# Sequential redesign of a nanobody against a peptidase A2 domain-containing protein

The target is the peptidase A2 domain-containing protein from Candidatus Blackburnbacteria, possibly one domain of it.

Target sequence: MNFPYLVLPGGSLTPRPLLPVTYKYKDYTTKDVLALVDSGADYSFASLRMALELGIKLKGKKQIPIRGFSGSVTECFPEQLFIRIAGREVLTTIYFGGPLTHEFIPIIGQETFFDKAKITFERYKQAFSVEWRNKPSKRK

Starting nanobody, numbered sequentially along the chain: QVQLQESGGGLVQAGGSLRLSCVASGRIDSNFIMVWFRQAPGKERKFVAAIYKGDISYAESVKGRFTISRDNAKNTVHLQMNSLKPEDTAVYYCHSLNLETLDEYWGKGTQVTVSS

Folding the sequences together gives this model.
């Protein structure tokens, strides 16, 4: 599947590899949310606001401190949920956190999406592609 | 144990204002996220606004019209709703989450009806 690079509203004019993603927790599914496909991120991240909308129960979860570029530390809550990305549903761990006063684009990092697909970035064309490995669900 | 009681709902004309209050019975401190949700008939519950320490967040549909505030001395959270639209018609719920214990509490809700 081939996708264009997109420009974030109200931000940098630099086009980025964004995909529409839905997040499903129990019986609730978000609308499409543009997420950054970020090979430089170890994990996938989303806002604490999204966690609250999904009705995620945080009791018993460990808070994981995550350091951003600025050196600021944000307490994050990991949760496994299904995401729909590039035409497939994938069980993914999302780290929820971040400042409530700033909207930020969710990040799709190395764990899990990058394990399941060949992703080719062609920034000079402002395009990227996703080719699923087509592995049986019983592997890994 | 925390109990939450909402008040201030009612019937208002489009363009009008309402101020919702949520009073907590029991100690709420800076470790609590205080949240307003709303639920229109036949729809899923939706996030409206949240306050956690100095951080405030709003749903896009209410930015610029609604203001959340917190009075820790009175164990109260407020939602000032201005420029109300018929689309704001819902039951509004107060919700709190303790980030140390991860216990959560819900109020019983207050009805807001905006006529055109």

All structures and all effects on binding reported here are computed by a structure prediction model; none is measured in a laboratory.

## 1. D55L and D103K

The starting nanobody serves as the first reference. D55L replaces an acid in CDR2 with a greasy side chain, and D103K reverses a charge in CDR3. The reference has no reliably predicted pose, so the contacts of Asp55 and Asp103 cannot be read. The design underperforms the reference in silico, and the reference stays. The new pose is equally uncertain. Losing negative charge may be unhelpful against a lysine-rich target, but no contact confirms this.

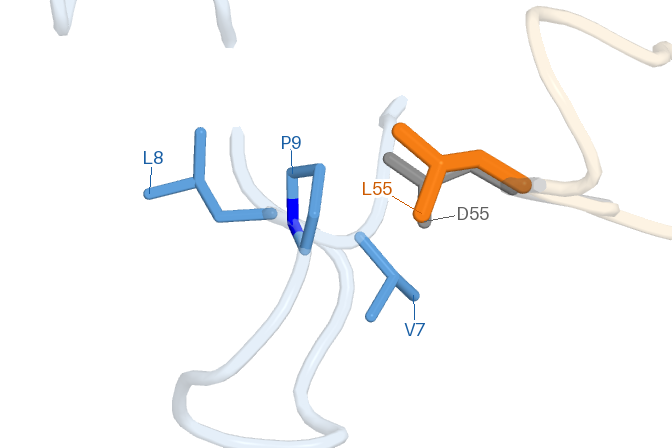
Close-up of D55L, with the old side chain gray, the new one orange and the target's Val7, Leu8 and Pro9 blue. Each close-up shows one of several predicted models, with close polar atoms joined by dashes; the description keeps to bonds found in a majority of the models.

## 2. I56T and L97F

I56T exchanges a hydrophobic CDR2 residue for a smaller, polar one, while L97F puts an aromatic ring in place of a leucine in CDR3. What Ile56 and Leu97 touch in the reference remains unknown. By the score, this design is inferior, and it is not carried forward. Its own pose is no clearer, so the contacts cannot say which mutation matters.

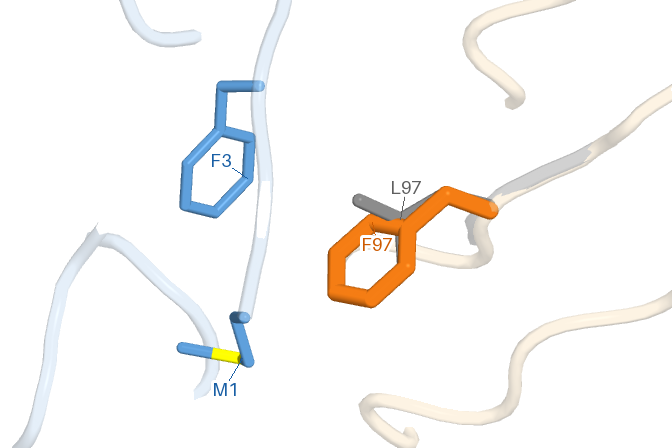
Close-up of L97F, with the target's Met1 and Phe3 drawn.

## 3. A50Y, I56L and T101S

Two mutations fall in CDR2: A50Y turns a very small side chain into a large aromatic one, and I56L only changes the shape of a hydrophobic one. In CDR3, T101S trims a methyl group and keeps the hydroxyl. None of the three original residues has a dependable contact. The design is predicted to weaken binding relative to the unchanged reference. A50Y is the most drastic change in size, but without a trustworthy pose the blame cannot be assigned.

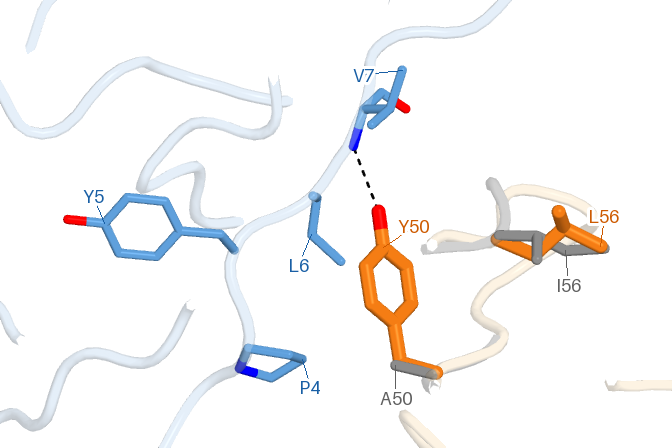
Close-up of A50Y and I56L, with the target's Pro4, Tyr5, Leu6 and Val7 drawn.

## 4. D55Y, L99R and D103N

D55Y swaps a CDR2 acid for an aromatic residue. In CDR3, L99R introduces a positive charge where there was a hydrophobic side chain, and D103N removes a negative charge at nearly constant size. The reference still offers no readable contacts for these positions. Set against it, the design is predicted to diminish binding and is dropped. All three mutations make the binder more positive, which may suit a lysine-rich target poorly; the uncertain new pose cannot test that idea.

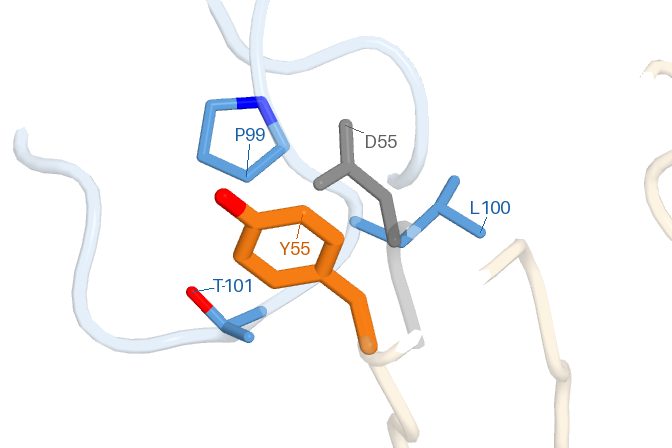
Close-up of D55Y, with the target's Pro99, Leu100 and Thr101 drawn.

## 5. Y52L, D55Y and E104I

Y52L removes an aromatic ring from CDR2, D55Y adds one three positions later, and E104I replaces a charged CDR3 side chain with a hydrophobic one. No contact of Tyr52, Asp55 or Glu104 is established beforehand. The design underperforms in silico, leaving the reference in place. Two acids are lost together, yet the pose is again too uncertain to connect either loss to the result.

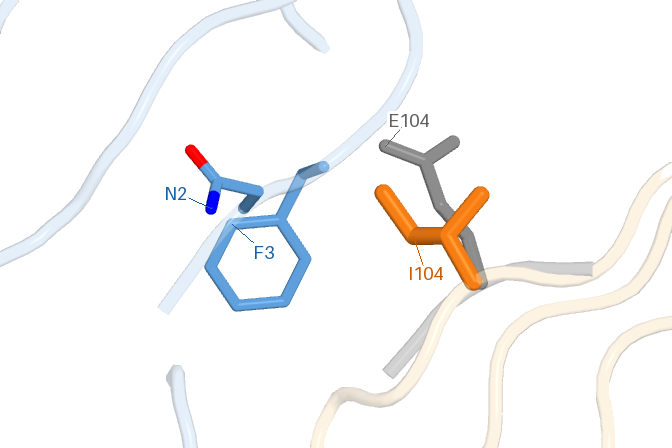
Close-up of E104I, with the target's Asn2 and Phe3 drawn.

## 6. D55E and S57N

Both mutations are conservative and both lie in CDR2. D55E keeps the negative charge on a longer side chain; S57N keeps a polar group but enlarges it. The roles of Asp55 and Ser57 in the reference cannot be read. The score places this design below the reference, which is retained. Charge alone therefore does not guarantee a good result here, and the unresolved contacts give no further explanation.

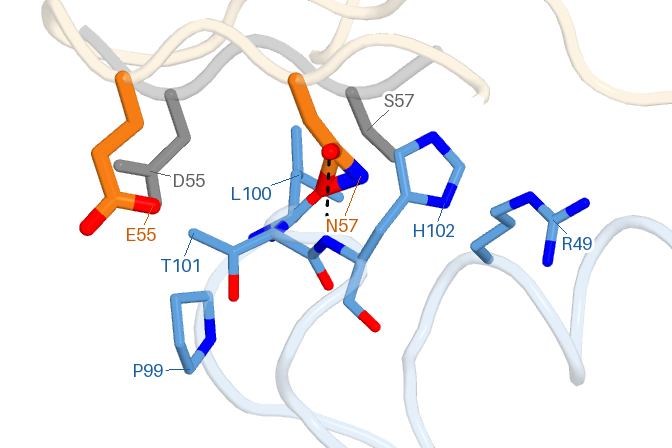
Close-up of S57N and D55E, with the target's Arg49, Pro99, Leu100, Thr101 and His102 drawn.

## 7. G54I, L102Y and D103M

G54I gives a side chain to a CDR2 glycine, the most flexible of residues. In CDR3, L102Y exchanges a leucine for a larger aromatic residue with a hydroxyl, and D103M substitutes a neutral, hydrophobic side chain for an acid. Their former contacts are undefined. This design is predicted to weaken binding, so the reference remains. No confident placement follows, and three such different changes cannot be separated.

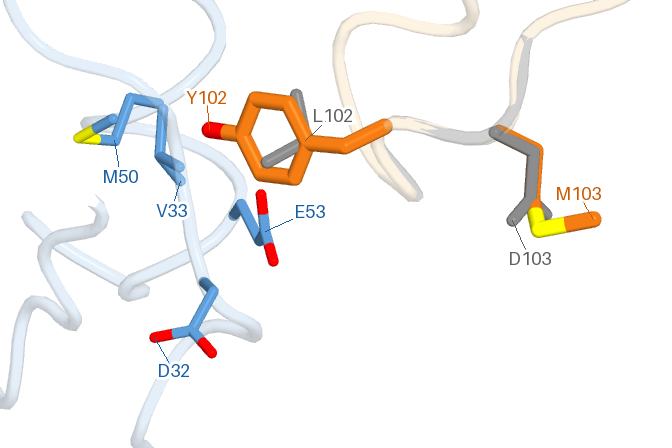
Close-up of L102Y and D103M, with the target's Asp32, Val33, Met50 and Glu53 drawn.

## 8. I33V, I56P and D103E

I33V shortens a hydrophobic side chain in CDR1, I56P places a rigid proline in CDR2, and D103E lengthens a CDR3 acid without altering its charge. Nothing reliable is known of what these residues touch in the reference. By the score the design is inferior, and none of its mutations is kept. The pose stays unresolved, so the contacts do not account for the loss.

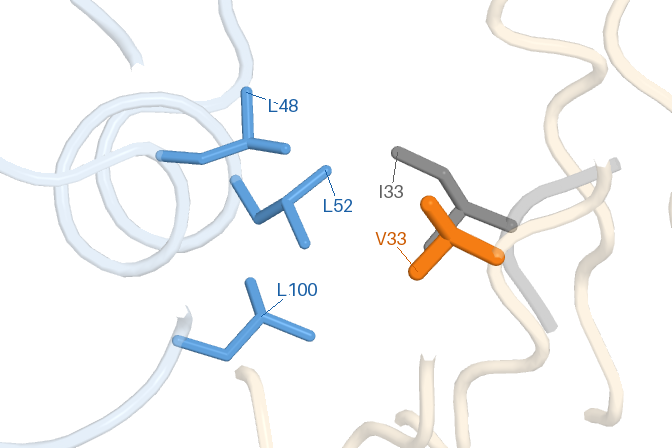
Close-up of I33V, with the target's Leu48, Leu52 and Leu100 drawn.

## 9. D55L and L97Y

D55L again trades the CDR2 acid for leucine, this time beside L97Y, which puts a large aromatic ring with a polar hydroxyl in CDR3. Neither original residue has a contact that can be trusted. The design is predicted to diminish binding compared with the reference, which is unchanged. The new contacts are just as unclear, and whether the lost charge or the added bulk matters more remains open.

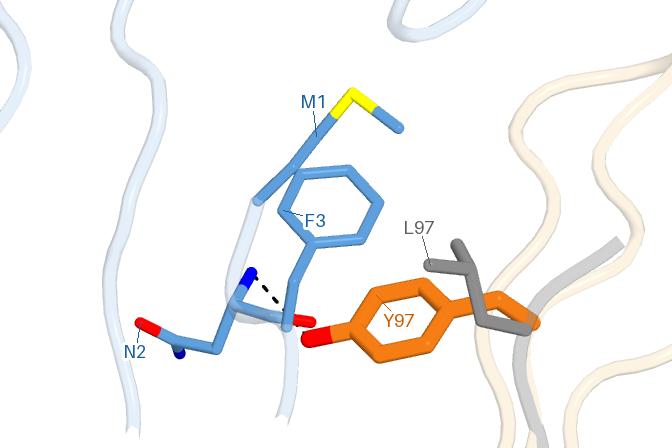
Close-up of L97Y, with the target's Met1, Asn2 and Phe3 drawn.

## 10. D55I, Y58D and T101N

In CDR2, D55I removes an acid while Y58D creates one in place of an aromatic residue. T101N enlarges a polar side chain in CDR3. As before, the old contacts are unreadable. The design underperforms the reference in silico and is set aside. The net charge is the same as before, so overall charge does not explain the result; nor do the contacts, which remain unresolved.

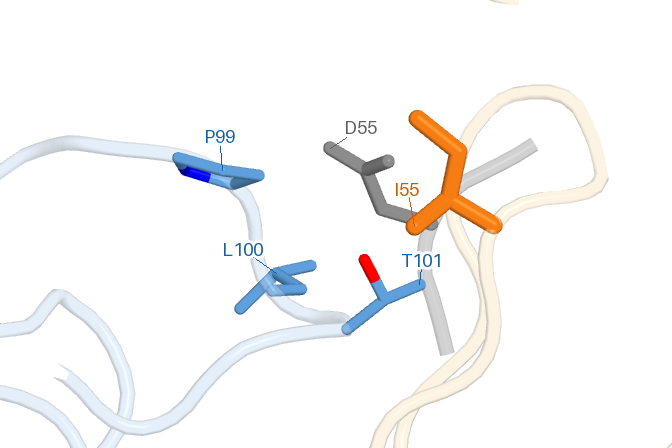
Close-up of D55I, with the target's Pro99, Leu100 and Thr101 drawn.

## 11. H95F and L97I

Both mutations sit in CDR3. H95F replaces a polar ring with a hydrophobic one, and L97I keeps the hydrophobic character of its position but branches the side chain closer to the backbone. The reference gives no dependable contacts for His95 or Leu97. This design is predicted to strengthen binding and becomes the new reference. Its contacts can now be read: Phe95 lightly touches the target's Leu52, and Ile97 rests against Leu58. The likely reason is that hydrophobic side chains suit these leucines, though the two mutations are not separated.

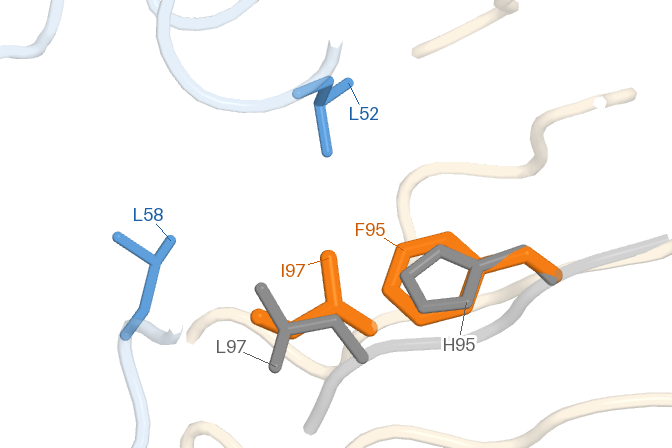
Close-up of L97I and H95F, with the target's Leu52 and Leu58 drawn.

## 12. I97L and E104Q

I97L restores the starting residue in CDR3, and E104Q neutralizes an acid in the same loop. In the reference, Ile97 lies against the target's Leu58, and Glu104 forms a salt bridge with Lys57. The design outperforms the reference in silico and replaces it. Leu97 still covers Leu58, while the Gln104 side chain now hydrogen-bonds to the backbone of Leu58.

The whole pose shifts too. The binder's Ile33 gains contact with Leu100, Phe37 with Glu53, and the Glu44 side chain with the backbone of Lys31; Phe47 loses Glu53, and Tyr52 and Asp55 lose Leu100. The neutral glutamine probably suits its new backbone contact, but the shift prevents a clean assignment of credit.

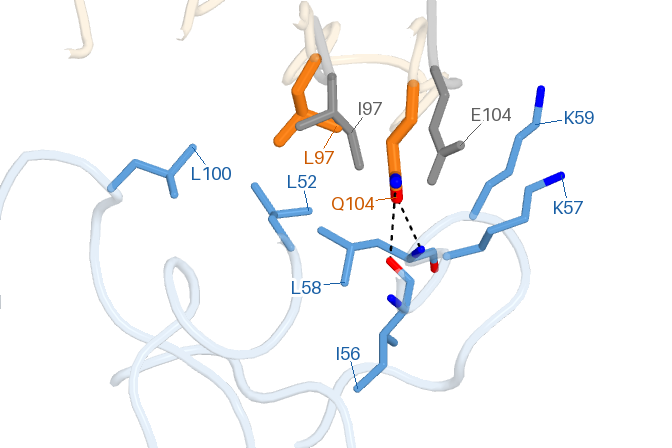
Close-up of E104Q and I97L, with the target's Leu52, Ile56, Lys57, Leu58, Lys59 and Leu100 drawn.

## 13. S57F, Y58F and T101S

S57F puts a large aromatic side chain in CDR2, Y58F removes a hydroxyl next to it, and T101S trims a CDR3 residue. In the reference, Ser57 hydrogen-bonds to the target's Arg49 and touches the target's Thr101; Tyr58 has no lasting contact, and the binder's Thr101 only grazes Lys59. The score shows essentially no change, and the reference is kept. Phe57 retains the target's Thr101 but loses the bond to Arg49, Phe58 remains free, and Ser101 still grazes Lys59. Elsewhere, Arg45 reaches Tyr28, whereas Ile33 loses Leu100 and Glu44 loses Lys31. These gains and losses may roughly cancel.

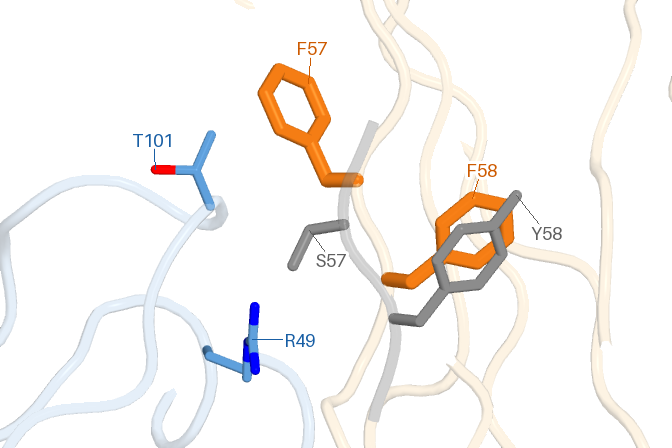
Close-up of S57F and Y58F, with the target's Arg49 and Thr101 drawn.

## 14. F95H and Q104D

F95H returns the starting histidine to CDR3, and Q104D restores a negative charge there on a shorter side chain. In the reference, Phe95 lies against the target's Leu52, and the Gln104 side chain bonds to the backbone of Leu58. The design is predicted to weaken binding by a large margin, so the reference stands. His95 has no stable contact, and Leu97 loses Leu58. Asp104 gains a salt bridge with Lys57, and Glu44 touches Tyr28, without making up the difference. Polar histidine is probably a poor match for Leu52, although Q104D may share the blame.

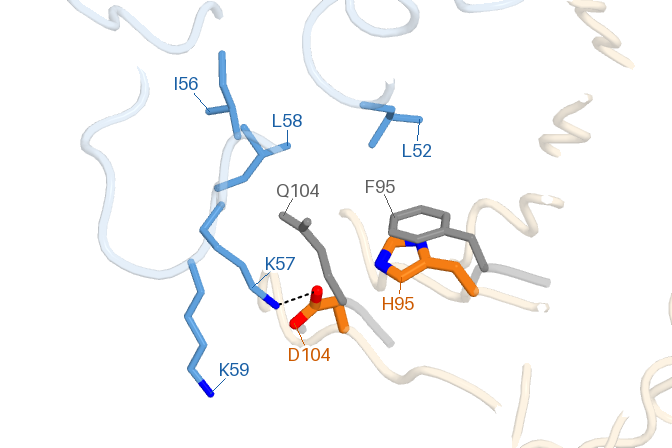
Close-up of Q104D and F95H, with the target's Leu52, Ile56, Lys57, Leu58 and Lys59 drawn.

## 15. Y52R, I56P and Y58F

All three mutations are in CDR2: Y52R brings a positive charge, I56P a rigid ring, and Y58F the loss of a hydroxyl. None of the original residues makes a lasting contact in the reference. This design is superior by the score and becomes the reference. Phe58 now lightly touches the target's Arg49, while Arg52 and Pro56 remain without contacts. The Arg45 side chain gains a hydrogen bond to the backbone of Glu53, and Ser57 loses its bond to Arg49. These modest changes explain the improvement only in part, and no single mutation can be credited.

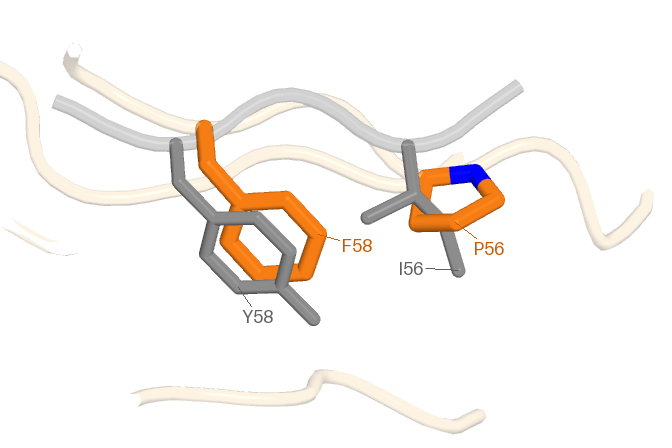
Close-up of Y58F and I56P, where no target residue is close enough to be drawn.

## 16. G54D and E100K

G54D adds a negative charge to CDR2, and E100K reverses one in CDR3. Neither Gly54 nor Glu100 has a stable contact with the target in the reference. The predicted binding is practically level with the reference, which is retained. Asp54 and Lys100 make no stable contacts either, so their small combined effect is probably due to their position away from the interface.

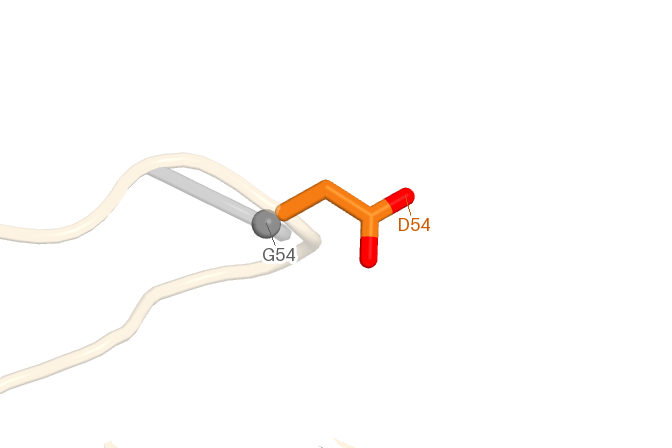
Close-up of G54D, where no target residue is close enough to be drawn.

## 17. V35M and L102W

V35M lengthens a hydrophobic side chain at the end of CDR1, and L102W replaces a CDR3 leucine with the bulkiest aromatic residue. In the reference, Val35 only brushes the target's Leu100, while Leu102 lies against Leu58, Lys59 and Phe77. The design is predicted to diminish binding strongly and is not adopted. Met35 now contacts Leu52. Trp102 keeps Leu58 and Lys59, adds Gln63 and a backbone-to-backbone hydrogen bond with Lys59, but loses Phe77. Arg45 exchanges its bond to the backbone of Glu53 for one to Tyr28. The added bulk may fit poorly, though the two mutations cannot be told apart.

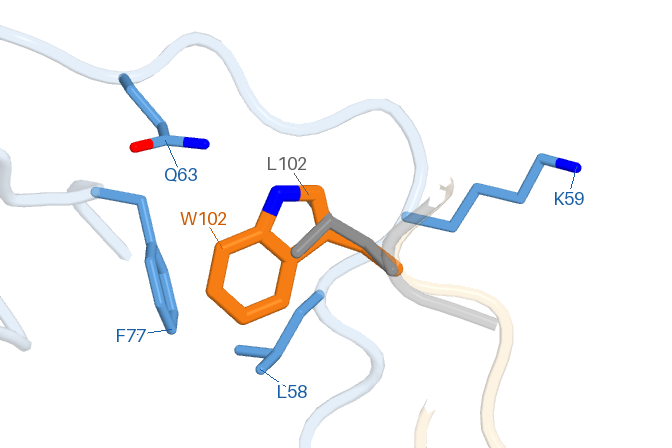
Close-up of L102W, with the target's Leu58, Lys59, Gln63 and Phe77 drawn.

## 18. N31R and D103E

N31R introduces a positive charge in CDR1, and D103E lengthens a CDR3 acid. In the reference, Asn31 is free of stable contacts, whereas Asp103 lies against the target's Lys59 and forms a salt bridge with it. The score barely distinguishes this design from the reference, which is kept. Arg31 remains free, and Glu103 preserves both interactions with Lys59. Retaining the acid probably explains why its extra length matters little.

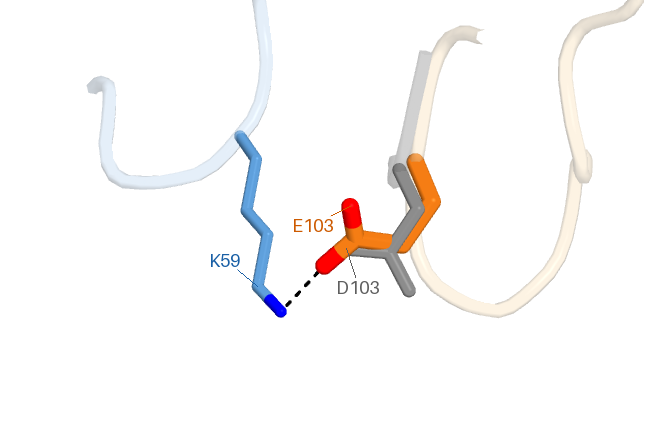
Close-up of D103E, with the target's Lys59 drawn.

## 19. The final design

The overall best is the design of section 15. It differs from the starting nanobody by Y52R, I56P, Y58F, H95F and E104Q, and is predicted to bind far better. Its modelled interface is moderately confident.

Final sequence: QVQLQESGGGLVQAGGSLRLSCVASGRIDSNFIMVWFRQAPGKERKFVAAIRKGDPSFAESVKGRFTISRDNAKNTVHLQMNSLKPEDTAVYYCFSLNLETLDQYWGKGTQVTVSS

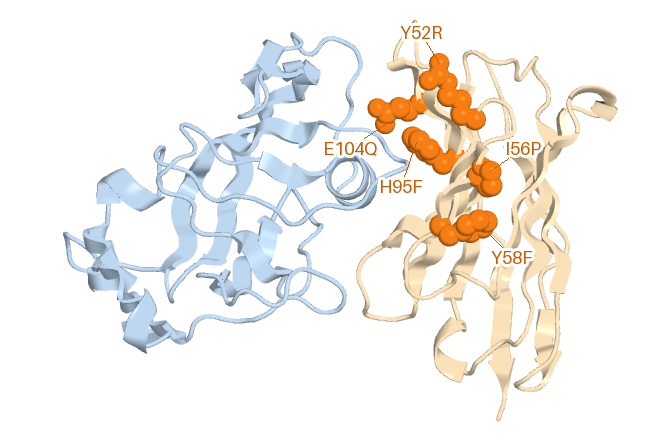
The whole final complex, with the target pale blue, the binder pale orange and the side chains that differ from the start shown as orange spheres.

## 20. What this target wants from a binder

The predictions favor a CDR3 that combines hydrophobic side chains with one acid and one neutral polar residue. Phe95 covers the target's Leu52, and Leu97 covers Leu58. Leu102 spans Leu58, Lys59 and Phe77. Histidine at 95, aromatic residues at 97 and larger aromatic ones at 102 are best avoided, although each was tried only alongside other mutations.

Position 103 calls for a negative charge facing Lys59. Lysine, asparagine and methionine there all appear in inferior designs, while glutamate matches aspartate in the one comparison with a readable pose. At 104, the favored residue is glutamine, whose side chain bonds to the backbone of Ile56 and Leu58; isoleucine and aspartate appear only in weaker designs.

Outside CDR3, Ile33 meets Leu100 and Ser57 meets the target's Thr101. The framework matters as well: Phe37 covers Leu52 and Glu53, Lys46 forms a salt bridge with Glu53, Phe47 contacts Arg49 and bonds to Glu53 through its backbone, and the Arg45 side chain bonds to the backbone of Glu53. Glu44 rests against Lys31, but Lys43 brings a like charge close to that same lysine, a possible weakness that remains untested.

In CDR2, Arg52, Pro56 and Phe58 are favored as a set, not individually. Asp55 is best left alone, since every replacement tried belongs to an inferior design, though its value is not explained by a contact in the final model. Positions 31 and 100 appear tolerant, and 54 accepts aspartate, so changes there offer little predicted gain.